Biochemist: The target is an IrrE N-terminal-like domain-containing protein from Moorella.

Target sequence: MQEYIIKAVNDLVKKYNTRDPLKLAECLGIKIFHYPFRKIKGMVLEFMGRKLIGINSSLPKAEQIIIVGHEIGHDQLSPAGLGYFFMVENTCIITGSEEYRANAFTAELLLAEERPRYGQTIEEFAAELGVPPELVKIKFIK

Starting nanobody: QVQLVESGGGLVQAGGSLRLSCAASGSNFAYSTAGWYRQAPGKQRELVAAISYVEHITYADSVKGRFTLSRDNAKNTVYLQMNSLKPEDTAVYYCNVRSGRDYWGQGTQVTVSS

The two are predicted to dock like this:
């Protein structure tokens, strides 16, 4: 995982004293709304100078927490700012992509205190945590 | 550093209920996996229930539908509600918090009589 992503997460946690994505969104002045989207998991956008995160209300609570972290990652790490819609879609792990950066931000935010048990596979660990294996791979595989 | 104080164990008749509590001290409790393991005499320690940071809960198959795990991050406490207890649930129950490494409580005895 690239150092600037780790630093971005650590700076936020130090500044606001929380790893909770919902509390971080509040601290950053980002409004959250829930909507039962059909095909997307969440989005982040800027409208009339206001930042918004939409969360798919049809998803399990654990996944909604992950999506908020992911969309904060887009907000914090996007080089072009939030003049555009960002959508969470099926993604492969691709180094340097917008989705990779948002996922890496999320992995660092949520998994900082987690570690696999000795001999545990990536898939077993991710299932125990309730997170996608992609986040575990980003955090724990170099 | 994390310290764990367990309570709520004891002797109960089959079909009865107990509620275990584990109060944790430490700065990272809210961001860690917490839960309960148990060890019966002559058996290996086994997972009973765990709750992850994103509030995903894993139960052992043997306790599903009977036990309920919950966490109160404001009180740094994890709870195990044990209903419909069976003699085979008899064991020492250990609180576990995974924060950089595994932290364990001293254990509390649960005994379920026939």
């Amino acid at each position: 995982m690239q150092e600037y992503i780790i630093k971005a997460v650590n700076d936020l946690v130090k500044k606001y004293n929380t790893r909770d994505p919902l509390k971080l969104a509040e601290c950053l002045g980002i409004k959250i709304f829930h909507y039962p989207f059909r095909k997307i998991k969440g989005m982040v956008l800027e409208f009339m100078g206001r930042k918004l995160i939409g969360i798919n209300s049809s998803l399990p609570k654990a996944e909604q927490i992950i999506i908020v972290g992911h969309e904060i990652g887009h907000d914090q790490l996007s080089p072009a700012g939030l003049g555009y819609f960002f959508m969470v879609e099926n993604t492969c792990i691709i180094t340097g992509s917008e989705e990779y950066r948002a996922n890496a931000f999320t992995a660092e935010l949520l998994l900082a205190e987690e570690r696999p048990r000795y001999g545990q596979t990536i898939e077993e660990f991710a299932a125990e945590l309730g997170v996608p294996p992609e986040l575990v791979k980003i955090k724990f595989i170099k | 550093q994390v310290q764990l104080v367990e309570s709520g164990g004891g002797l109960v008749q089959a079909g009865g209920s107990l509620r275990l509590s584990c109060a944790a001290s430490g700065s990272n409790f809210a961001y860690s996996t917490a839960g309960w393991y148990r060890q019966a005499p002559g058996k290996q320690r086994e997972l009973v229930a765990a709750i992850s940071y994103v509030e995903h809960i894993t139960y052992a198959d043997s306790v599903k539908g009977r036990f309920t795990l919950s966490r109160d991050n404001a009180k740094n406490t994890v709870y195990l509600q044990m209903n419909s207890l069976k003699p085979e649930d008899t064991a020492v129950y250990y609180c576990n918090v995974r924060s950089g490494r595994d932290y364990w409580g001293q254990g509390t005895q649960v005994t379920v009589s026939s």

Structural biologist: All structures and binding outcomes here come from computer prediction, and none has been measured.

Biochemist: Numbering each chain sequentially, what happens with the binder's Tyr31 to Gln in CDR1 and Arg98 to Ile in CDR3?

Structural biologist: The starting nanobody is our template, the best design so far. It has no reliable placement on the target, so neither old residue has contacts I can name. The design scores below it and is also unplaced.

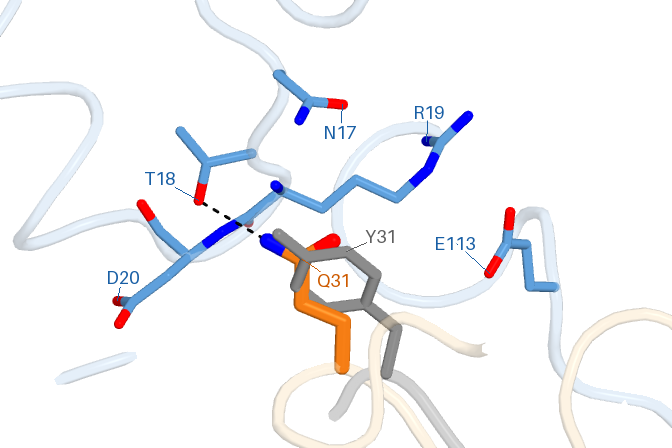
Tyr31 to Gln near target Arg19, Asp20 and Glu113, with old side chains gray, new ones orange and target residues blue. Throughout, dashed lines are the polar contacts of just the one model drawn; the text goes by what most predictions agree on, which may be fewer bonds.

Biochemist: What about Ser99 to Asp with Gly100 to Thr, both in CDR3?

Structural biologist: That pair is predicted to impair binding. The pose remains uncertain, so contacts offer no explanation.

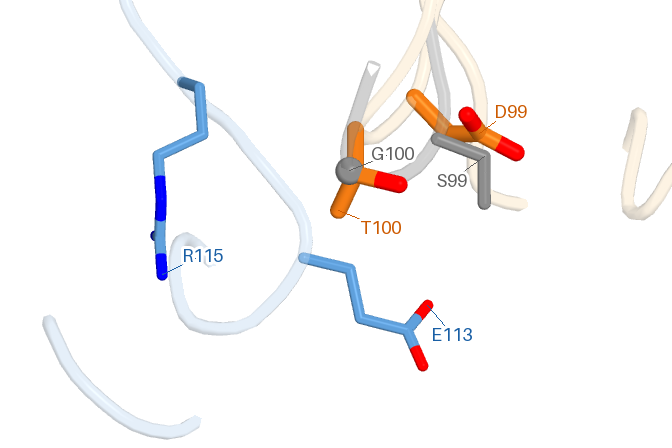
Ser99 to Asp and Gly100 to Thr, with target Glu113 and Arg115.

Biochemist: And Ser52 to Leu in CDR2, together with Gly100 to Gln?

Structural biologist: It scores below the template. Both side chains grow, but without a settled pose I can't say whether bulk is the problem.

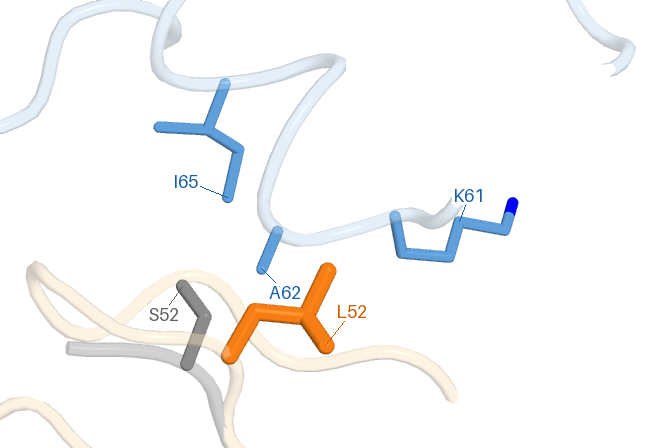
Ser52 to Leu near target Lys61, Ala62 and Ile65, with the old binder overlaid on the new pose.

Biochemist: Suppose the arginine moves along CDR3, through Arg98 to Ser and Gly100 to Arg?

Structural biologist: Predicted binding is impaired. The loop keeps its net charge, and the nanobody still finds no definite site.

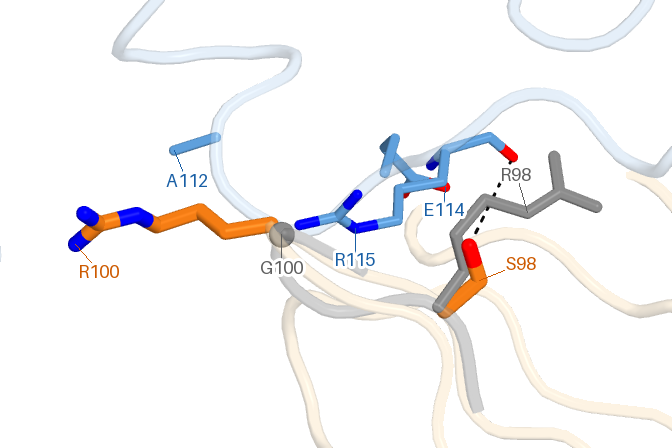
Arg98 to Ser and Gly100 to Arg near target Ala112, Glu114 and Arg115, with the old binder overlaid on the new pose.

Biochemist: How does Thr33 to Ile in CDR1 fare alongside Gly100 to Asp?

Structural biologist: It scores below the template, again without a trustworthy pose. Every design replacing Gly100 so far carries a second swap, so the glycine's own role is unclear.

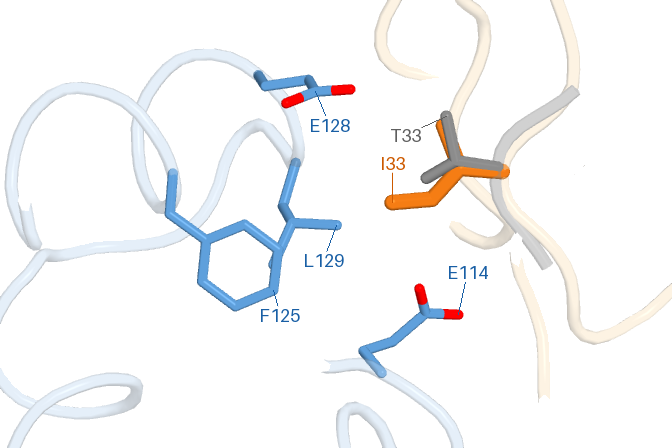
Thr33 to Ile, with target Glu114, Phe125, Glu128 and Leu129.

Biochemist: What does Asn28 to Asp do alone in CDR1?

Structural biologist: It is predicted to impair binding. The shape is similar, which suggests that the added charge or lost hydrogen-bond donor matters, though no partner can be identified.

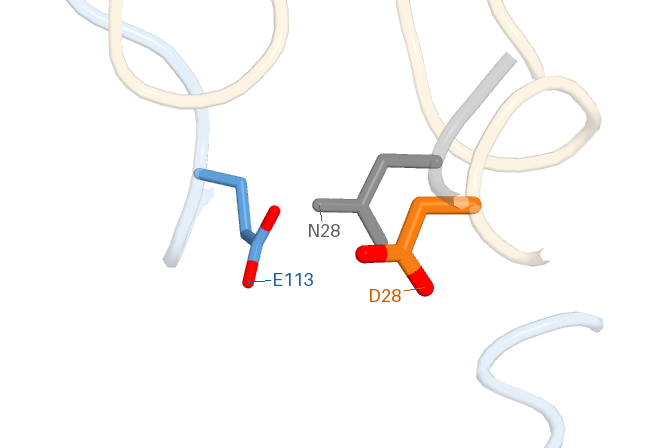
Asn28 to Asp, with target Glu113.

Biochemist: And Val54 to Thr in CDR2?

Structural biologist: This too scores below the template. A hydroxyl replaces a methyl, so the position may prefer a nonpolar group, but the docking is too uncertain to confirm that.

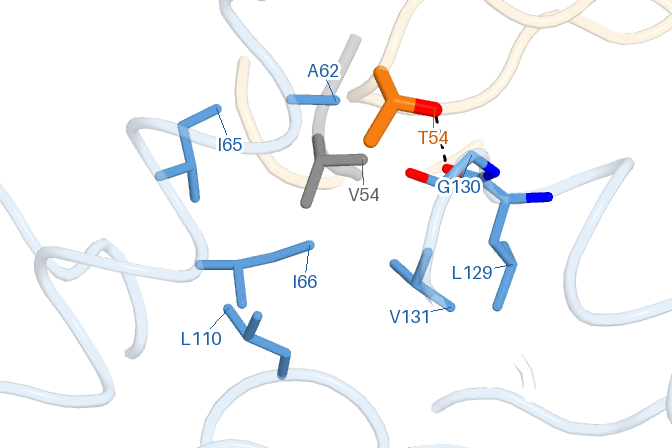
Val54 to Thr, with target Ala62, Ile65, Leu110 and Gly130.

Biochemist: What comes of Tyr31 to Asp, plus Arg101 to Gly in CDR3?

Structural biologist: The design scores below the template. Both swaps make the binder more negative, but no dependable interface links that to the outcome.

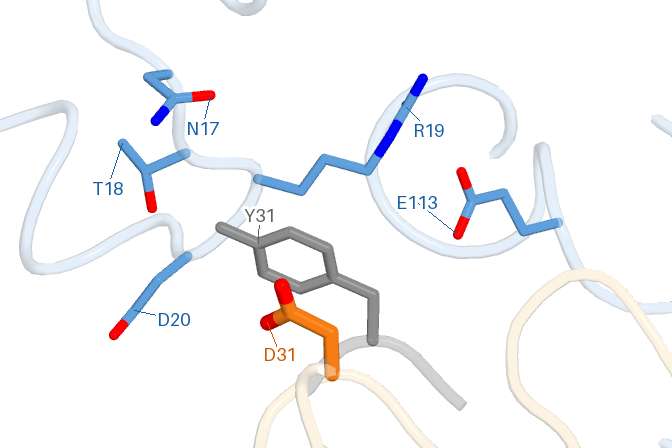
Tyr31 to Asp, with target Arg19, Asp20 and Glu113.

Biochemist: How about pairing Thr33 to Ile with Ser52 to Asn?

Structural biologist: Together they are predicted to impair binding, and the placement stays unresolved. Neither design with Ile33 tests it alone.

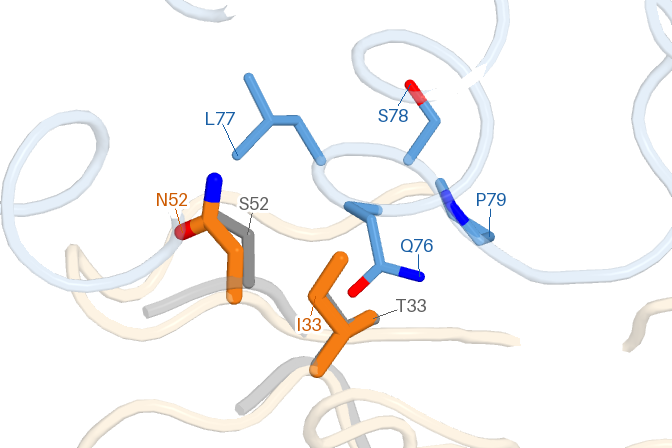
Thr33 to Ile and Ser52 to Asn near target Gln76, Leu77, Ser78 and Pro79, with the old binder overlaid on the new pose.

Biochemist: Take His56 to Gln in CDR2, with Ser99 to Tyr and Arg101 to Trp. What then?

Structural biologist: It scores below the template. Aromatic rings can bury a lot of surface, but these bring no convincing pose.

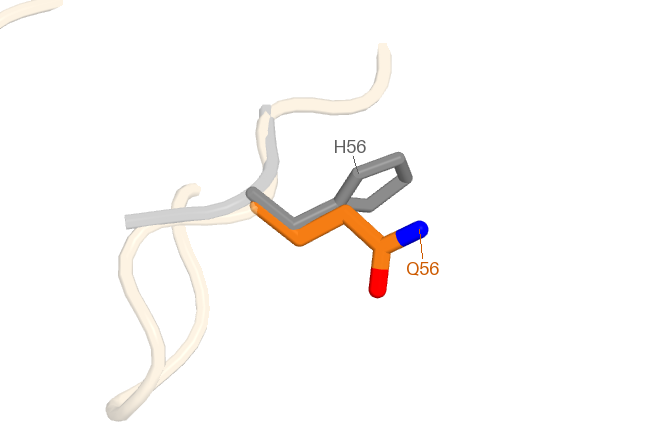
His56 to Gln, with the old binder overlaid on the new pose and no target residue near enough to draw.

Biochemist: And Tyr31 to Gly, Ser32 to Gln and Ser99 to Asn?

Structural biologist: The prediction is impaired binding, with no clear docking to explain it. The template is still the starting sequence.

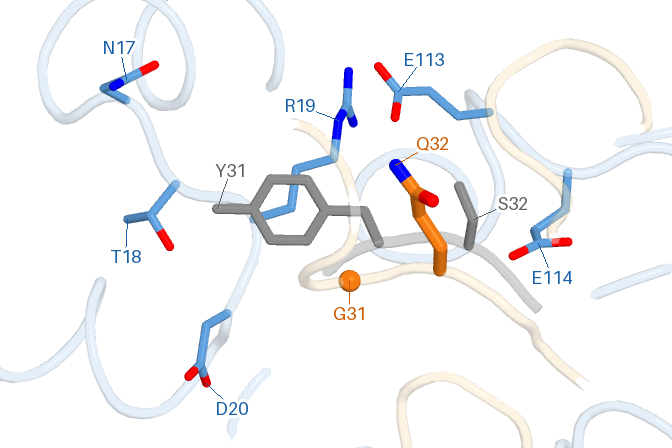
Tyr31 to Gly and Ser32 to Gln, with target Arg19, Asp20, Glu113 and Glu114.

Biochemist: What about Glu55 to Gln in CDR2 with Ser99 to Arg?

Structural biologist: Neither old residue has a known partner. This design scores above the template and takes its place. A pose now emerges, with Gln55 resting against the target's helical Lys61 and Ile65, while Arg99 makes no consistent contact. The extra positive charge may suit a region rich in glutamates, but I can't separate the two swaps.

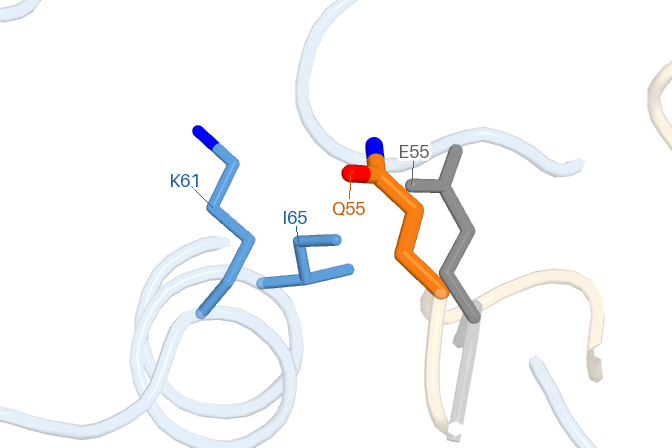
Glu55 to Gln, with target Lys61 and Ile65.

Biochemist: On that template, what does Tyr31 to Arg do?

Structural biologist: Tyr31 only grazes target Arg19 and Asp20. The swap is predicted to improve binding, so it carries forward. Arg31 lies against target Arg19, and the binder gains contacts elsewhere: Tyr53 meets target Leu129, the Gly100 backbone hydrogen-bonds to target Glu114, and Asp102 forms a salt bridge with target Arg117. Two arginines can stack despite their charges, but the benefit may come from better seating overall.

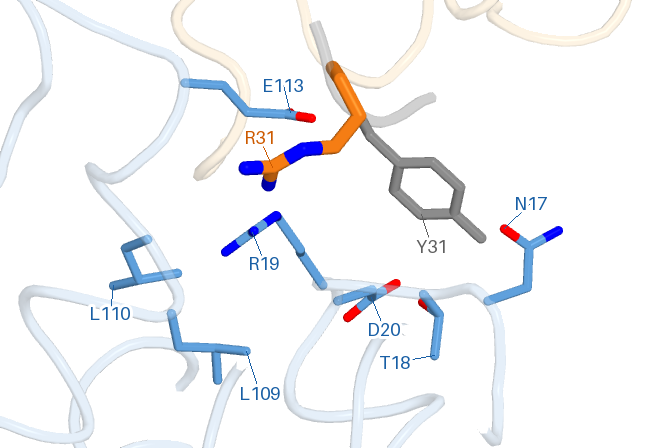
Tyr31 to Arg, with target Arg19, Asp20, Leu110 and Glu113.

Biochemist: And Ser52 to Asp?

Structural biologist: Ser52 sits against target Leu129 and hydrogen-bonds to its backbone. The design scores far below the template, and the pose is no longer reliable. A plausible reason is that serine's small hydroxyl can donate to a backbone carbonyl, whereas aspartate cannot and brings a charge near target Glu128.

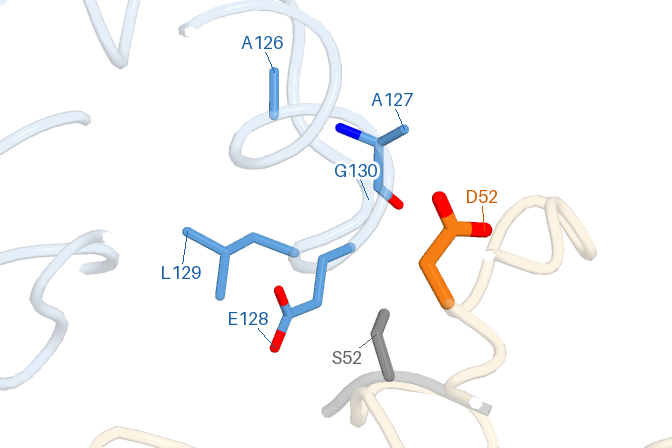
Ser52 to Asp, with target Glu128, Leu129 and Gly130.

Biochemist: What happens with Ala30 to Gln in CDR1 and Gly100 to Glu?

Structural biologist: Ala30 has no regular partner, while Gly100 makes that backbone bond to target Glu114. The pair is predicted to impair binding, so the template stands. Gln30 finds no lasting contact, and Glu100 merely brushes target Glu113 and Arg115. Arg31 gains packing on target Glu113 and Thr33 bonds to target Glu114, but the Gly100 bond is gone and Tyr53 leaves target Leu129. An acid beside two target glutamates is the likelier cause, though it isn't isolated.

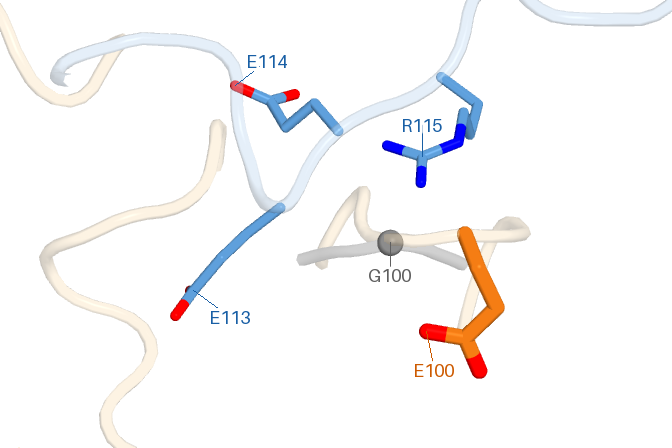
Gly100 to Glu, with target Glu113, Glu114 and Arg115.

Biochemist: How does Ala30 to Gln do with Tyr53 to Leu and Gln55 to Arg in CDR2?

Structural biologist: In the template, Ala30 is free, Gln55 touches target Lys61 and Ile65, and Tyr53 contacts target Glu114 and Leu129 while hydrogen-bonding to the target's Leu110 backbone. The design scores far above it and becomes the new template.

The pose shifts. Gln30 packs against and hydrogen-bonds to target Thr18, and its backbone pairs with that of target Arg19 and Asp20. Leu53 nestles against target Arg19 and Leu110. Arg55 keeps target Ile65 and adds a salt bridge to target Asp20. Asn28 and Arg31 also bond to target Asn17, and Arg31 reaches target Val13. CDR3 gives up the Gly100 bond to target Glu114, along with the contacts of Arg98 and Asp102 with target Arg117.

The smaller leucine and the new charge pair may let CDR1 settle along the target's Asn17 to Asp20 loop. No single swap can take the credit, and Gln30 makes no such contacts in the previous design.

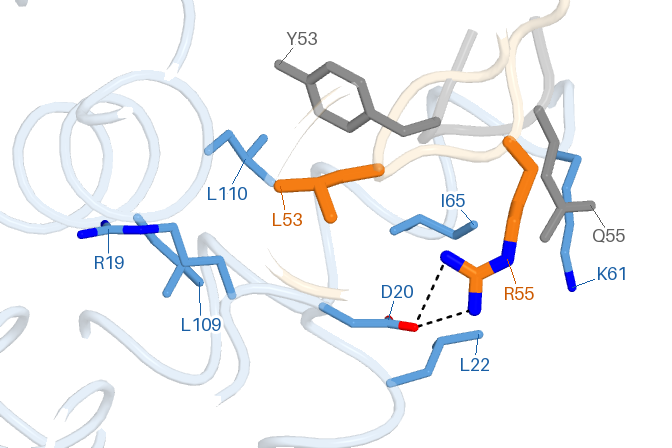
Tyr53 to Leu and Gln55 to Arg, with target Arg19, Asp20, Ile65 and Leu110.

Biochemist: And Leu53 to Ser?

Structural biologist: Leu53 fills the space by target Arg19 and Leu110. Serine is predicted to impair binding severely, and the nanobody loses its defined pose. It is probably too small and polar to cover the target's leucine and the hydrocarbon stem of its arginine.

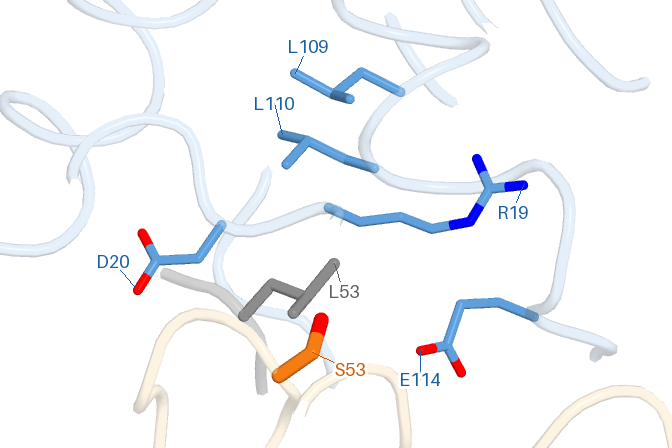
Leu53 to Ser, with target Arg19, Leu109 and Leu110.

Biochemist: Which design is best overall?

Structural biologist: The one carrying Gln30, Arg31, Leu53, Arg55 and Arg99. It scores far above the start, and its interface is predicted with confidence.

Its sequence: QVQLVESGGGLVQAGGSLRLSCAASGSNFQRSTAGWYRQAPGKQRELVAAISLVRHITYADSVKGRFTLSRDNAKNTVYLQMNSLKPEDTAVYYCNVRRGRDYWGQGTQVTVSS

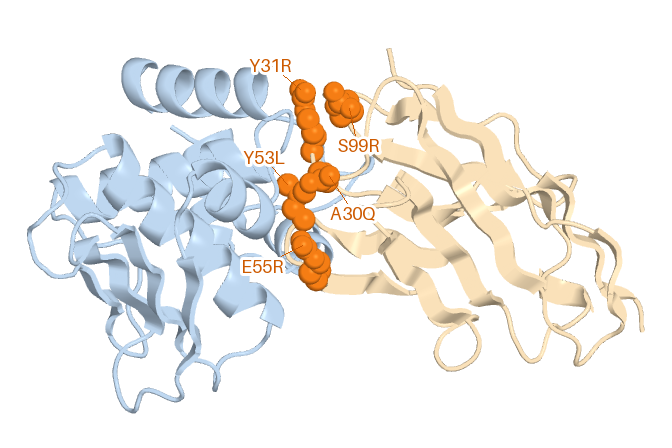
The whole final complex, with the target pale blue, the binder pale orange and side chains that differ from the start as orange spheres.

Biochemist: So what does this target want from a binder?

Structural biologist: The predictions favor a nonpolar core in CDR2, with Leu53 on target Arg19 and Leu110, and Val54 against target Ala62, Ile65 and Leu110. Beside it, a small hydroxyl at Ser52 bonds to the target's Leu129 backbone, while His56 and Thr58 bond to the backbone at target Ala127 and Glu128. In CDR1, the polar Asn28, Gln30 and Arg31 hold the loop from target Asn17 to Asp20, and Thr33 bonds to target Glu114.

Around these, they favor arginines facing acids: Arg55 with target Asp20, Arg31 and Arg99 with target Glu113, and Arg98 with target Glu114 and Glu128. Arg31 and Arg98 also lie near target arginines, so placement probably matters as well as charge. Gly100 adds backbone bonds to target Glu113 and Arg115, and the framework's Tyr37 and Leu47 cover target Arg117.

The clearest things to avoid are aspartate at binder position 52 and serine at 53. More tentatively, the predictions disfavor aspartate at 28, threonine at 54 and an acid at 100.